# Reviewing a nanobody against a bacterial carbonic anhydrase

The target is a bacterial carbonic anhydrase: MEKLYKGIHEFKESHFKKEEDFFKRLSEEQAPEVLFITCSDSRVDPNLVTQSKPGELFIVRNVGNIIPPYDSIKDKNNVAAAIEFAVLSLKIKDIIVCGHSNCGAMQAIFKDEKELNNMPHLRDWLKLALPVKKMIERYYPNAQGESRQRIVEEENILAQLQNIQTYPFVAQALEQGSLHLHGWYYDIGSGSMFAYNPEKDIFEEIRYGKNA

The starting nanobody (VHH) is: DVQLVESGGGLVQPGGSLRLSCAASGFDSSFYILGWFRQAPGKEREFIGAIQWVLGIKYYAVSEKGRFTISRDNSKNTLYLQMNSLRPEDTAVYYCAAIPRRGLGSYKPENVDYWGQGTLVTVSS

The predicted pose of the binder on its target:
């Protein structure tokens, strides 16, 4: 805890004071244009990897960057509430579903259910990704090793992008052209961010200022 | 099991409009692209257009010239084809198709994993 106390002090005495006018304006309102949905994995920091400031990203995090299908929601759901608020109240223009390399959740969906019995809420949450497991087993039966893990992680991003389109207000905003979807894959080891290219059906490295 | 069920075909006058529906079930929609093909008498099946589920992007055959619009109901796995300014040359059996996403590069009939039964559209006076 002491390291966090020091960090809080240093933030106020350095970053905050350097940007005091910015934080004063920020105290009155927020106007993010992006809903950033990603994993709770401690190695993924949305503001750091995008070089964004407070107020720019509306961030949702969970185990496995999972979005429940709209019809599957029977009770209170944090992800659904955040999407509803972002789309209908904040009027965000872009939704990013960002998965990542070495994802523990995407490894866990291939474990026997019994191995998760000591974590019943996690076990039940990960059932939302069982369609991804079945799809991998059916269509990628020969995939092995690290390339298999990346396929699982990437295919999960695509499955979640489909799931968010089951939300009626998302589907409507997409049809009107006021909202766009993006699938991103963050490779922790290289620091590279990849964006899904639907025309080529691949994740391509995001590059800026280059034509190659 | 996979099912693709087309409906909405029939007889229509030249210059008229028609809306086809395809109800899809029993497959992993994140792996498949749903699309429309047609087959005129004595010809091969030809691609009309498709929607990629992941980002909702629409692909159209160049020959369609903007007369046809593909749409979907994301909550019901239903694909639609709105056809406007119909011509006698549009007379064909119209097929709903499920195309593997990983097979993209061409929208050829041999790349289709699942076909519907087809619905006949006749454009005649």
């Amino acid at each position: 805890m002491e390291k966090l106390y020091k960090g809080i002090h240093e933030f106020k005495e350095s970053h905050f004071k350097k940007e005091e006018d910015f934080f004063k304006r920020l105290s009155e309102e927020q106007a993010p244009e992006v809903l950033f949905i990603t994993c709770s994995d401690s190695r993924v920091d949305p503001n750091l990897v995008t070089q964004s400031k407070p107020g720019e990203l509306f961030i949702v995090r969970n185990v496995g960057n999972i979005i429940p299908p709209y019809d599957s929601i029977k009770d209170k759901n944090n992800v659904a509430a955040a999407i509803e608020f972002a789309v209908l109240s904040l009027k965000i223009k872009d939704i990013i579903v960002c998965g990542h390399s070495n994802c523990g959740a995407m490894q866990a969906i291939f474990k026997d259910e019994k191995e998760l019995n000591n974590m019943p809420h996690l076990r039940d949450w990960l059932k939302l990704a069982l369609p991804v497991k079945k799809m991998i087993e059916r269509y990628y039966p020969n995939a092995q090793g690290e390339s298999r893990q990346r396929i699982v992680e990437e295919e999960n991003i695509l499955a979640q992008l489909q799931n968010i389109q089951t939300y009626p207000f998302v589907a409507q905003a997409l049809e009107q052209g006021s909202l766009h979807l993006h699938g991103w894959y963050y490779d922790i080891g290289s620091g590279s961010m990849f964006a899904y290219n639907p025309e080529k059906d691949i994740f391509e490295e995001i590059r800026y200022g280059k034509n190659a | 099991d996979v099912q693709l069920v087309e409906s909405g075909g029939g007889l229509v006058q030249p210059g008229g409009s028609l809306r086809l529906s395809c109800a899809a079930s029993g497959f992993d929609s994140s792996f498949y692209i749903l699309g429309w093909f047609r087959q005129a008498p004595g010809k091969e099946r030809e691609f009309i257009g498709a929607i990629q589920w992941v980002l909702g992007i629409k692909y159209y055959a160049v020959s369609e010239k903007g007369r046809f619009t593909i749409s979907r109901d994301n909550s019901k796995n239903t694909l639609y084809l709105q056809m406007n300014s119909l011509r006698p040359e549009d007379t064909a059996v119209y097929y709903c198709a499920a195309i593997p996403r990983r097979g993209l590069g061409s929208y050829k009939p041999e790349n289709v994993d699942y076909w519907g039964q087809g619905t006949l559209v006749t454009v005649s006076s």

The site spans two helices and a neighbouring strand and loop. The binder's CDR1 lies against target Met135, Tyr139 and Gln162. CDR2 covers a hydrophobic patch formed by target Leu158, Leu161, Leu181, Tyr196 and Pro198, and hydrogen-bonds to Gln165 beside it. CDR3 reaches the target's acidic Glu155 and Asp201.

Residues are numbered sequentially along each chain, not by an antibody scheme. Every complex here is a computed model, and every outcome a prediction drawn from it.

## Leu55→Tyr/Arg102→Trp/Tyr114→Glu

This mutant ranks far worse than the starting design. Originally, binder Leu55 rests on the hydrophobic patch, Arg102 forms salt bridges with target Glu155 and Asp201, and Tyr114 hydrogen-bonds to target Arg138. Losing a positive charge beside two acids could be costly, but the mutant cannot be placed reliably, so its contacts are unknown.

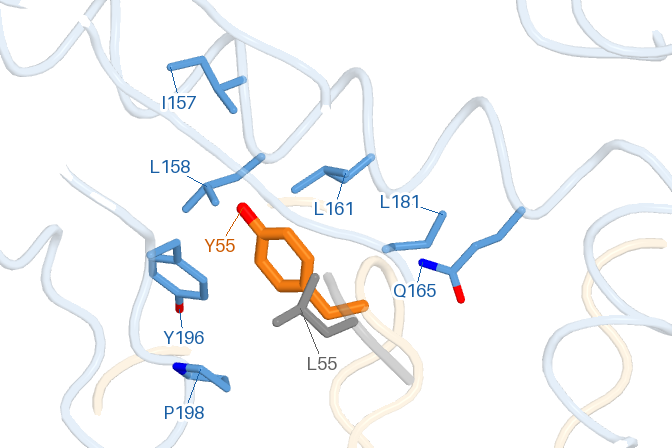
Leu55→Tyr, with the old side chain in gray, the new in orange, and target residues including Leu181, Tyr196 and Pro198 in blue. Here and below, any dashes link polar atoms that lie close in one sampled model; the text counts only contacts that most of the models share.

## Arg101→Asn/Arg102→Met

Replacing both CDR3 arginines is expected to reduce affinity sharply. Each pairs with target Glu155 and Asp201 in the starting design, and neither asparagine nor methionine can form a salt bridge. No dependable pose emerges, but the result suggests that this acidic corner needs at least one positive partner.

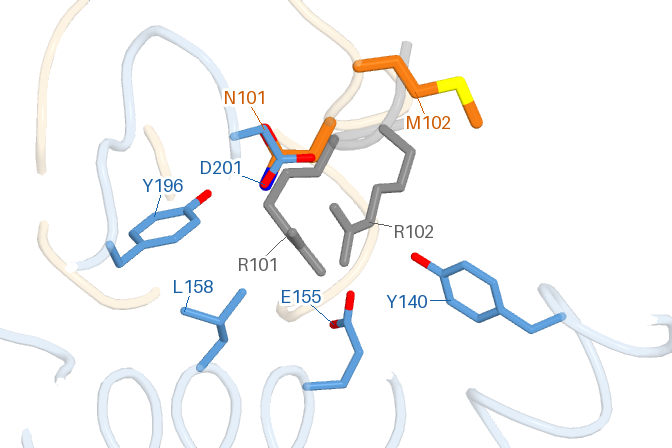
Arg101→Asn/Arg102→Met near target Tyr140, Glu155 and Asp201.

## Ser30→Thr/Gly56→Leu/Tyr114→Lys

The mutant ranks about level with the start, which remains the working design. Binder Thr30 keeps the backbone hydrogen bond to target Gln162 and adds packing there and on Ala159. Leu56, like the glycine, only grazes target Gln165, while Lys114 gives up the bond to target Arg138. These changes may be minor or may cancel.

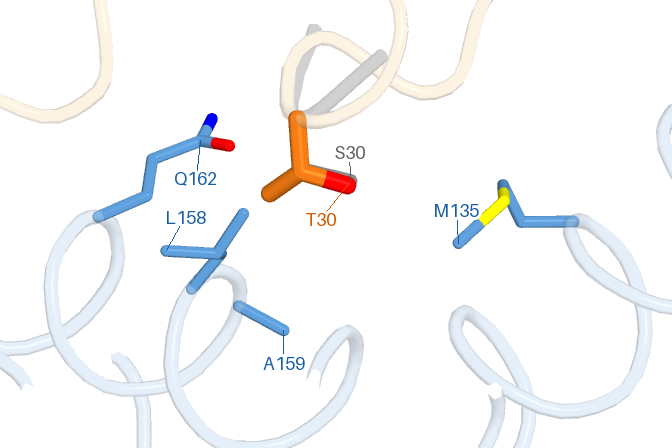
Ser30→Thr beside target Ala159 and Gln162.

## Leu55→Phe/Arg101→Lys

This pair ranks far lower. Both swaps look conservative: binder position 55, on the patch, stays hydrophobic, and position 101, facing target Glu155 and Asp201, stays positive. Lysine may be unable to span two acids as arginine's broad guanidinium group does, but without a trustworthy pose, contacts cannot separate the two swaps.

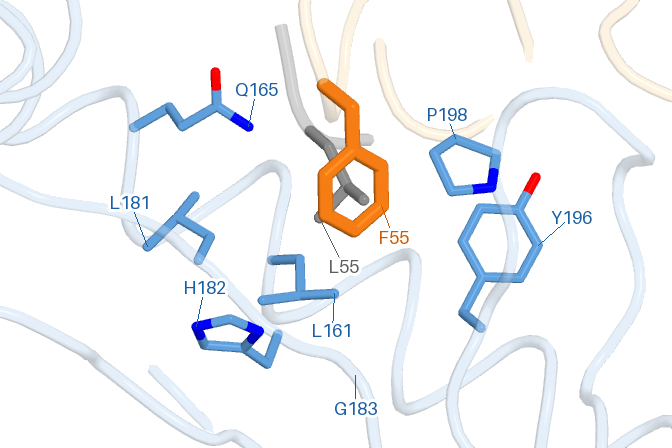
Leu55→Phe among target Leu161, Leu181, Tyr196 and Pro198.

## Ser29→Leu/Gln52→Tyr

Together these swaps are expected to reduce affinity greatly. In the working design, binder Ser29 hydrogen-bonds to target Gln162, while Gln52 bonds to target Tyr196 and leans on Pro198. Leucine has no hydroxyl to offer, and tyrosine may be too long for position 52. The mutant's placement is too uncertain to check either idea.

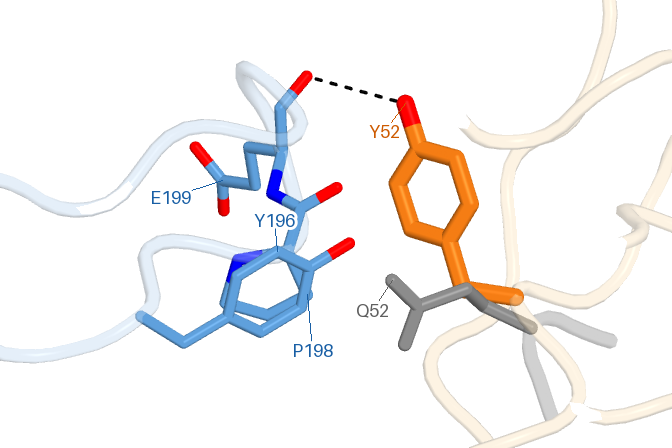
Gln52→Tyr next to target Tyr196, Pro198 and Glu199.

## Ser29→Leu/Ser106→Asn

The ranking is essentially unchanged, and the working design stays. Binder Leu29 loses serine's hydrogen bond and merely brushes target Gln162, and the Trp53 backbone bond to target Gln165 also disappears. Position 106 has no lasting contact before or after. Leu29 thus seems tolerable, which makes Tyr52 the likelier problem in the previous mutant.

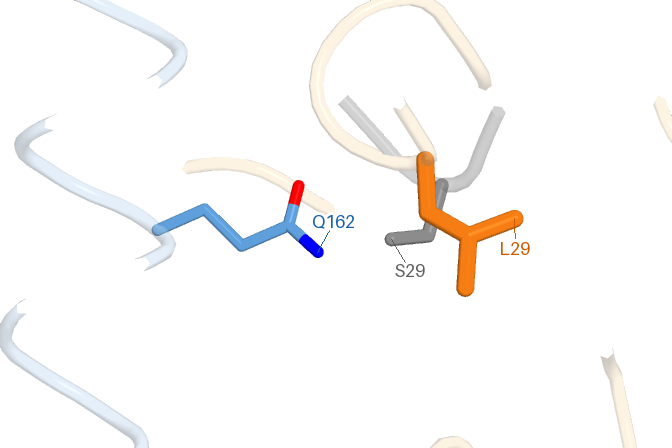
Ser29→Leu beside target Gln162.

## Ser29→Leu/Gln52→His

This mutant ranks higher and becomes the working design. Binder His52 preserves the hydrogen bond to target Tyr196 and packs against that ring as well as Pro198, while Leu29 again only skims Gln162. Elsewhere, binder Asp1, Phe27 and Asp28 gain contacts with target Arg138, Lys134 and Tyr139 respectively, and Trp53 loses its backbone bond.

Only position 52 distinguishes this mutant from Ser29→Leu/Gln52→Tyr, so histidine is clearly preferred to tyrosine, plausibly because its compact ring can both pack and bond.

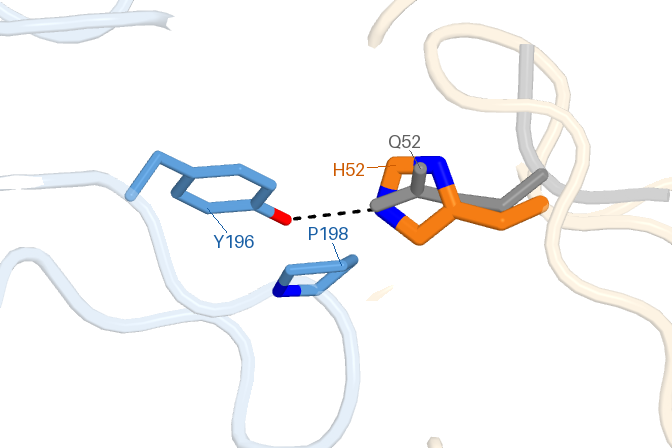
Gln52→His against target Tyr196 and Pro198.

## Asp28→Ser/Leu29→Ile/Leu104→Val

Predicted affinity holds about steady, and these swaps are not kept. Binder Ser28 touches target Met135 and Tyr139 but lacks aspartate's hydrogen bond to the latter. Ile29 remains marginal, and Val104 meets target Glu199 and Lys200 as leucine does. Some other contacts lapse, including binder Asn74's bond to target Gln165, with little net effect.

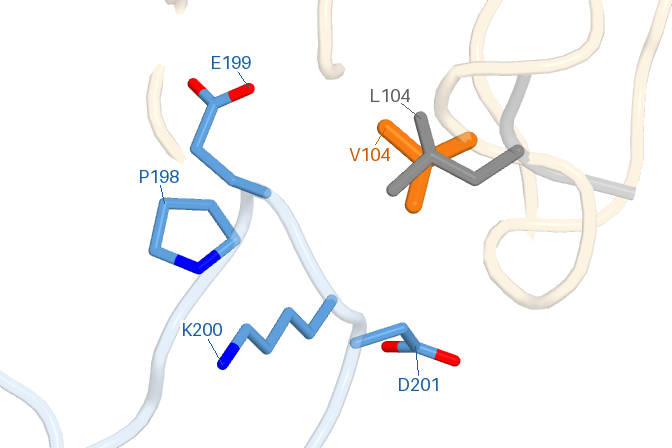
Leu104→Val alongside target Glu199 and Lys200.

## Ser30→Leu/Phe31→Tyr/His52→Trp

The three larger side chains rank lower. Binder Leu30 gains hydrophobic packing but loses the backbone bond to target Gln162. Tyr31 keeps target Tyr139 while leaving Met135 and Tyr140, and Trp52 forfeits the bond to target Tyr196. Binder Arg102 regains its salt bridges, but that apparently cannot offset the poorer fit.

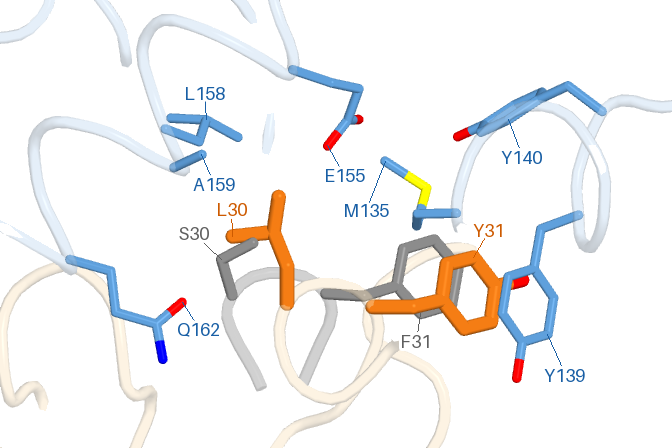
Ser30→Leu/Phe31→Tyr with target Met135, Tyr139, Leu158 and Gln162.

## Asp28→Thr/Leu55→Phe

This pair is expected to enhance affinity, and both swaps enter the working design. Where binder Leu55 reaches only target Tyr196 and Pro198, Phe55 also covers Leu161 and Leu181. Thr28 trades the hydrogen bond to target Tyr139 for packing on Pro131 and Met135.

Both swaps put more nonpolar surface against nonpolar partners, so either could contribute. The result also casts suspicion on Lys101 in the earlier Leu55→Phe/Arg101→Lys, although the background differs.

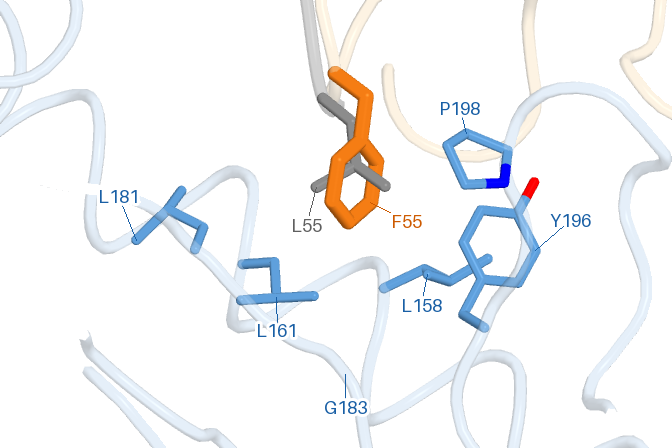
Leu55→Phe with target Leu161, Leu181, Tyr196 and Pro198 around it.

## Thr28→Leu/Phe31→Met

The mutant ranks worse than the working design. Both binder residues keep their partners: target Pro131 and Met135 for position 28, and Met135, Tyr139 and Glu155 for position 31. Those contacts do not explain the drop, though elsewhere binder His52 and Tyr114 lose packing on target Tyr196 and Arg138 respectively.

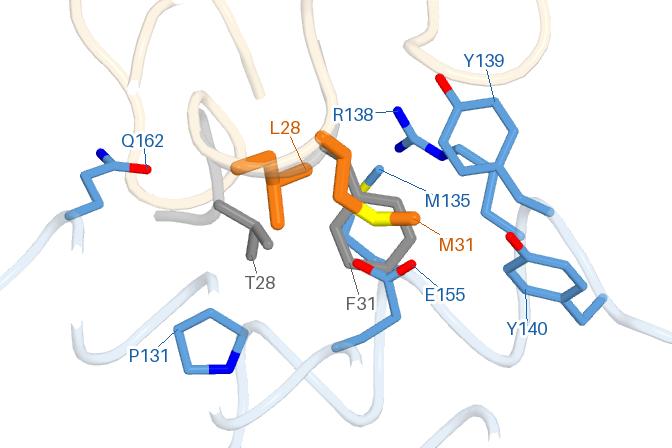
Thr28→Leu/Phe31→Met near target Pro131, Met135 and Tyr139.

## Phe55→Tyr/Ile57→Phe/Leu104→Phe

These swaps rank far lower. Binder Tyr55 hydrogen-bonds to the backbone of target Gly183 but loses Leu181. Phe57 keeps isoleucine's partners, target Pro198 and Glu199, and Phe104 makes no stable contact. Burying a hydroxyl in the hydrophobic patch may cost more than the new bond returns, though the other two rings could share the blame.

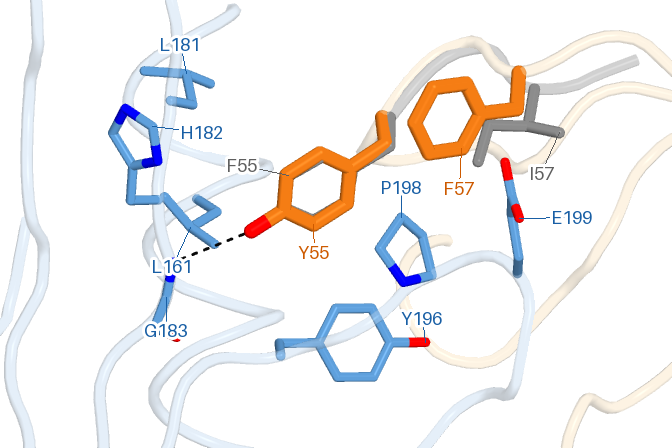
Phe55→Tyr/Ile57→Phe beside target Leu181, Gly183, Pro198 and Glu199.

## Leu29→Tyr/Phe55→Gly/Ile57→Pro

This combination is expected to reduce affinity substantially. Binder Gly55 has no side chain to cover the hydrophobic patch, and Pro57 retains target Glu199 but not Pro198. Glycine and proline may also reshape CDR2. Tyr29 now lies against target Gln162 and binder Trp53 picks up target Leu158 and Leu161, apparently without making up the loss.

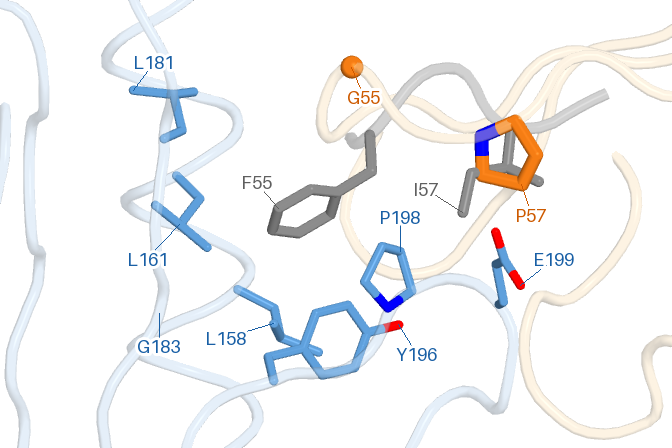
Phe55→Gly/Ile57→Pro facing target Leu161, Tyr196, Pro198 and Glu199.

## Leu29→Ser/His52→Arg/Phe55→Leu

The mutant ranks far worse. Its local contacts look attractive: binder Ser29 bonds to target Gln162, Arg52 bonds to target Tyr196 and the Pro198 backbone and pairs with Asp201, and Leu55 covers the patch. However, the binder shifts, and its Val54 loses both target Leu161 and the backbone bond to Gln165. The added polar contacts may come at the expense of the overall fit.

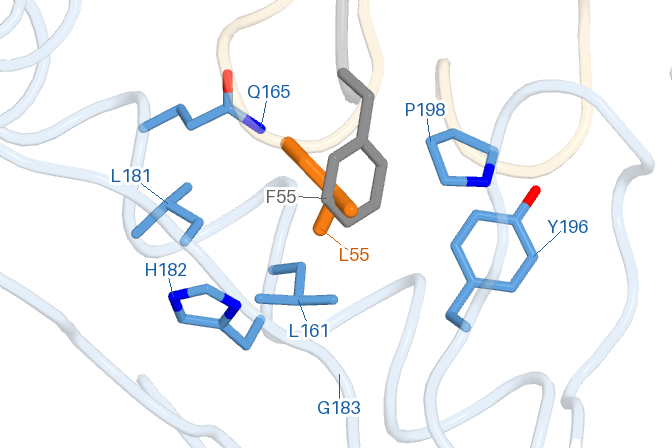
Phe55→Leu among target Leu161, Leu181, His182 and Tyr196.

## Phe27→Leu/Phe31→Val

Removing these two CDR1 rings is expected to reduce affinity by a wide margin. Binder Phe27 lies on target Pro131, Lys134 and Met135, whereas Leu27 holds none of them. Val31 keeps target Met135 and Tyr139 but falls short of Glu155. The smaller side chains probably cover too little of this helical surface.

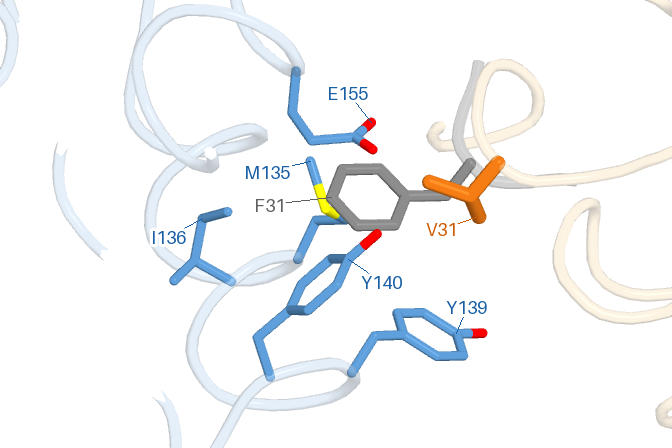
Phe31→Val near target Met135, Tyr139 and Glu155.

## Leu29→Tyr/Val54→Gln

This pair ranks much lower. Binder Val54 sits on target Leu161 and bonds through its backbone to Gln165. Gln54 exchanges those contacts for a bond to the target's Leu158 backbone and packing on Gln162, which binder Tyr29 also meets. His52 loses its hold on target Tyr196, suggesting that a longer, polar residue at 54 unsettles CDR2, although Tyr29 cannot be cleared.

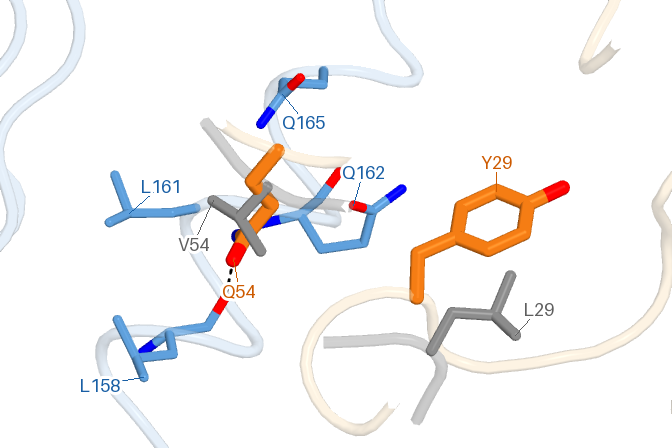
Leu29→Tyr/Val54→Gln with target Leu158, Leu161, Gln162 and Gln165.

## Tyr32→Phe/Gly103→Tyr/Ser106→Asn

The mutant ranks better, and all three swaps join the working design. Binder Phe32 still packs against target Met135 and Tyr139, without tyrosine's hydrogen bond to the latter, and Thr28 gains a bond to target Gln162. Positions 103 and 106 have no persistent target contact before or after. The hydroxyl at 32 seems dispensable, but the contacts do not reveal which swap brings the gain.

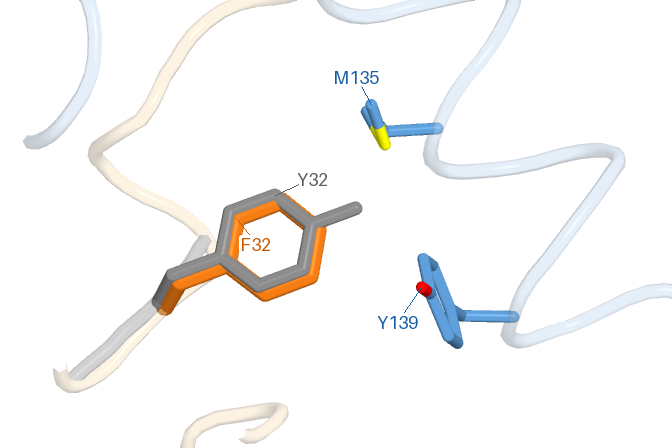
Tyr32→Phe against target Met135 and Tyr139.

## Val54→Ile/Phe55→Leu

These swaps are expected to reduce affinity and are not kept. Binder Ile54 retains valine's contacts and adds target Leu158, but Leu55 loses the ring's contact with target Leu161. The bond from binder Thr28 to target Gln162 also goes. The result fits a preference for phenylalanine at 55, though extra bulk at 54 could matter too.

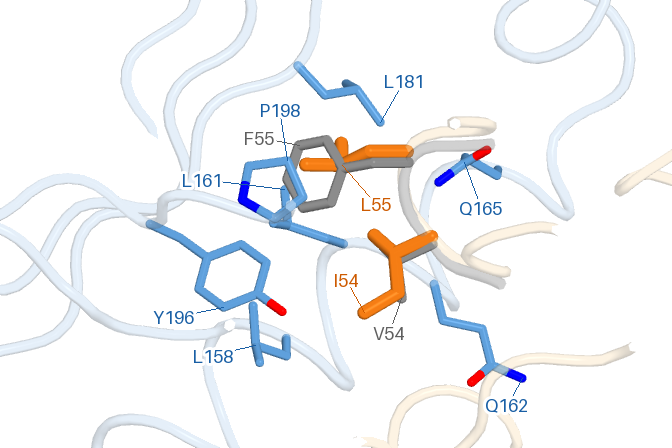
Val54→Ile/Phe55→Leu beside target Leu158, Leu161, Tyr196 and Pro198.

## The final design and what the target wants

The best design overall is: DVQLVESGGGLVQPGGSLRLSCAASGFTLSFFILGWFRQAPGKEREFIGAIHWVFGIKYYAVSEKGRFTISRDNSKNTLYLQMNSLRPEDTAVYYCAAIPRRYLGNYKPENVDYWGQGTLVTVSS

It carries Asp28→Thr/Ser29→Leu/Tyr32→Phe/Gln52→His/Leu55→Phe/Gly103→Tyr/Ser106→Asn, ranks far higher than the start, and has a confidently predicted interface.

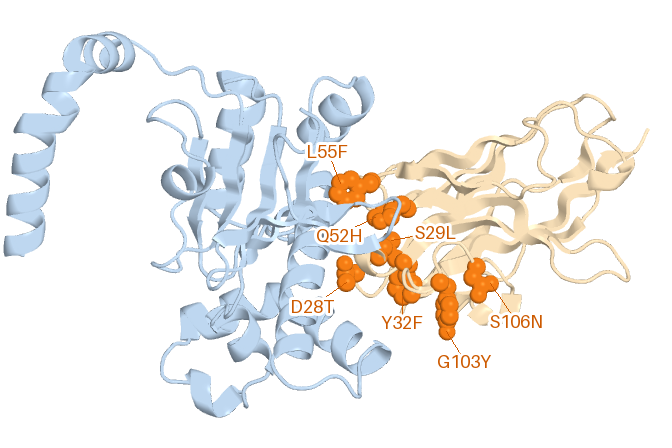
The final complex, with the target in pale blue, the binder in pale orange and side chains that differ from the start as orange spheres.

In CDR1, the predictions favor phenylalanines at binder positions 27, 31 and 32, gathered around target Met135, with threonine at 28 beside target Pro131. Position 29 is more forgiving, accepting serine, leucine or isoleucine.

In CDR2, they favor histidine at 52 against target Tyr196, a compact valine at 54 on target Leu161, and phenylalanine at 55 across the hydrophobic patch. Hydrogen bonds to target Gln162 and Gln165, from the loop backbones and from framework Arg72 and Asn74, border this packing. In CDR3, they favor keeping Arg101 opposite target Glu155 and Asp201. Arg102 makes no steady contact in the final model, but both mutants that replace it rank far lower, so it is safer retained.

The predictions disfavor stripping those arginines, shrinking the CDR1 rings, placing tyrosine, tryptophan or arginine at 52, introducing polar groups at 54 or 55, and removing the side chain at 55. Most of these cautions come from combined swaps and remain inferences. Across the site, well-fitted nonpolar packing appears to count for more than an extra hydrogen bond or salt bridge.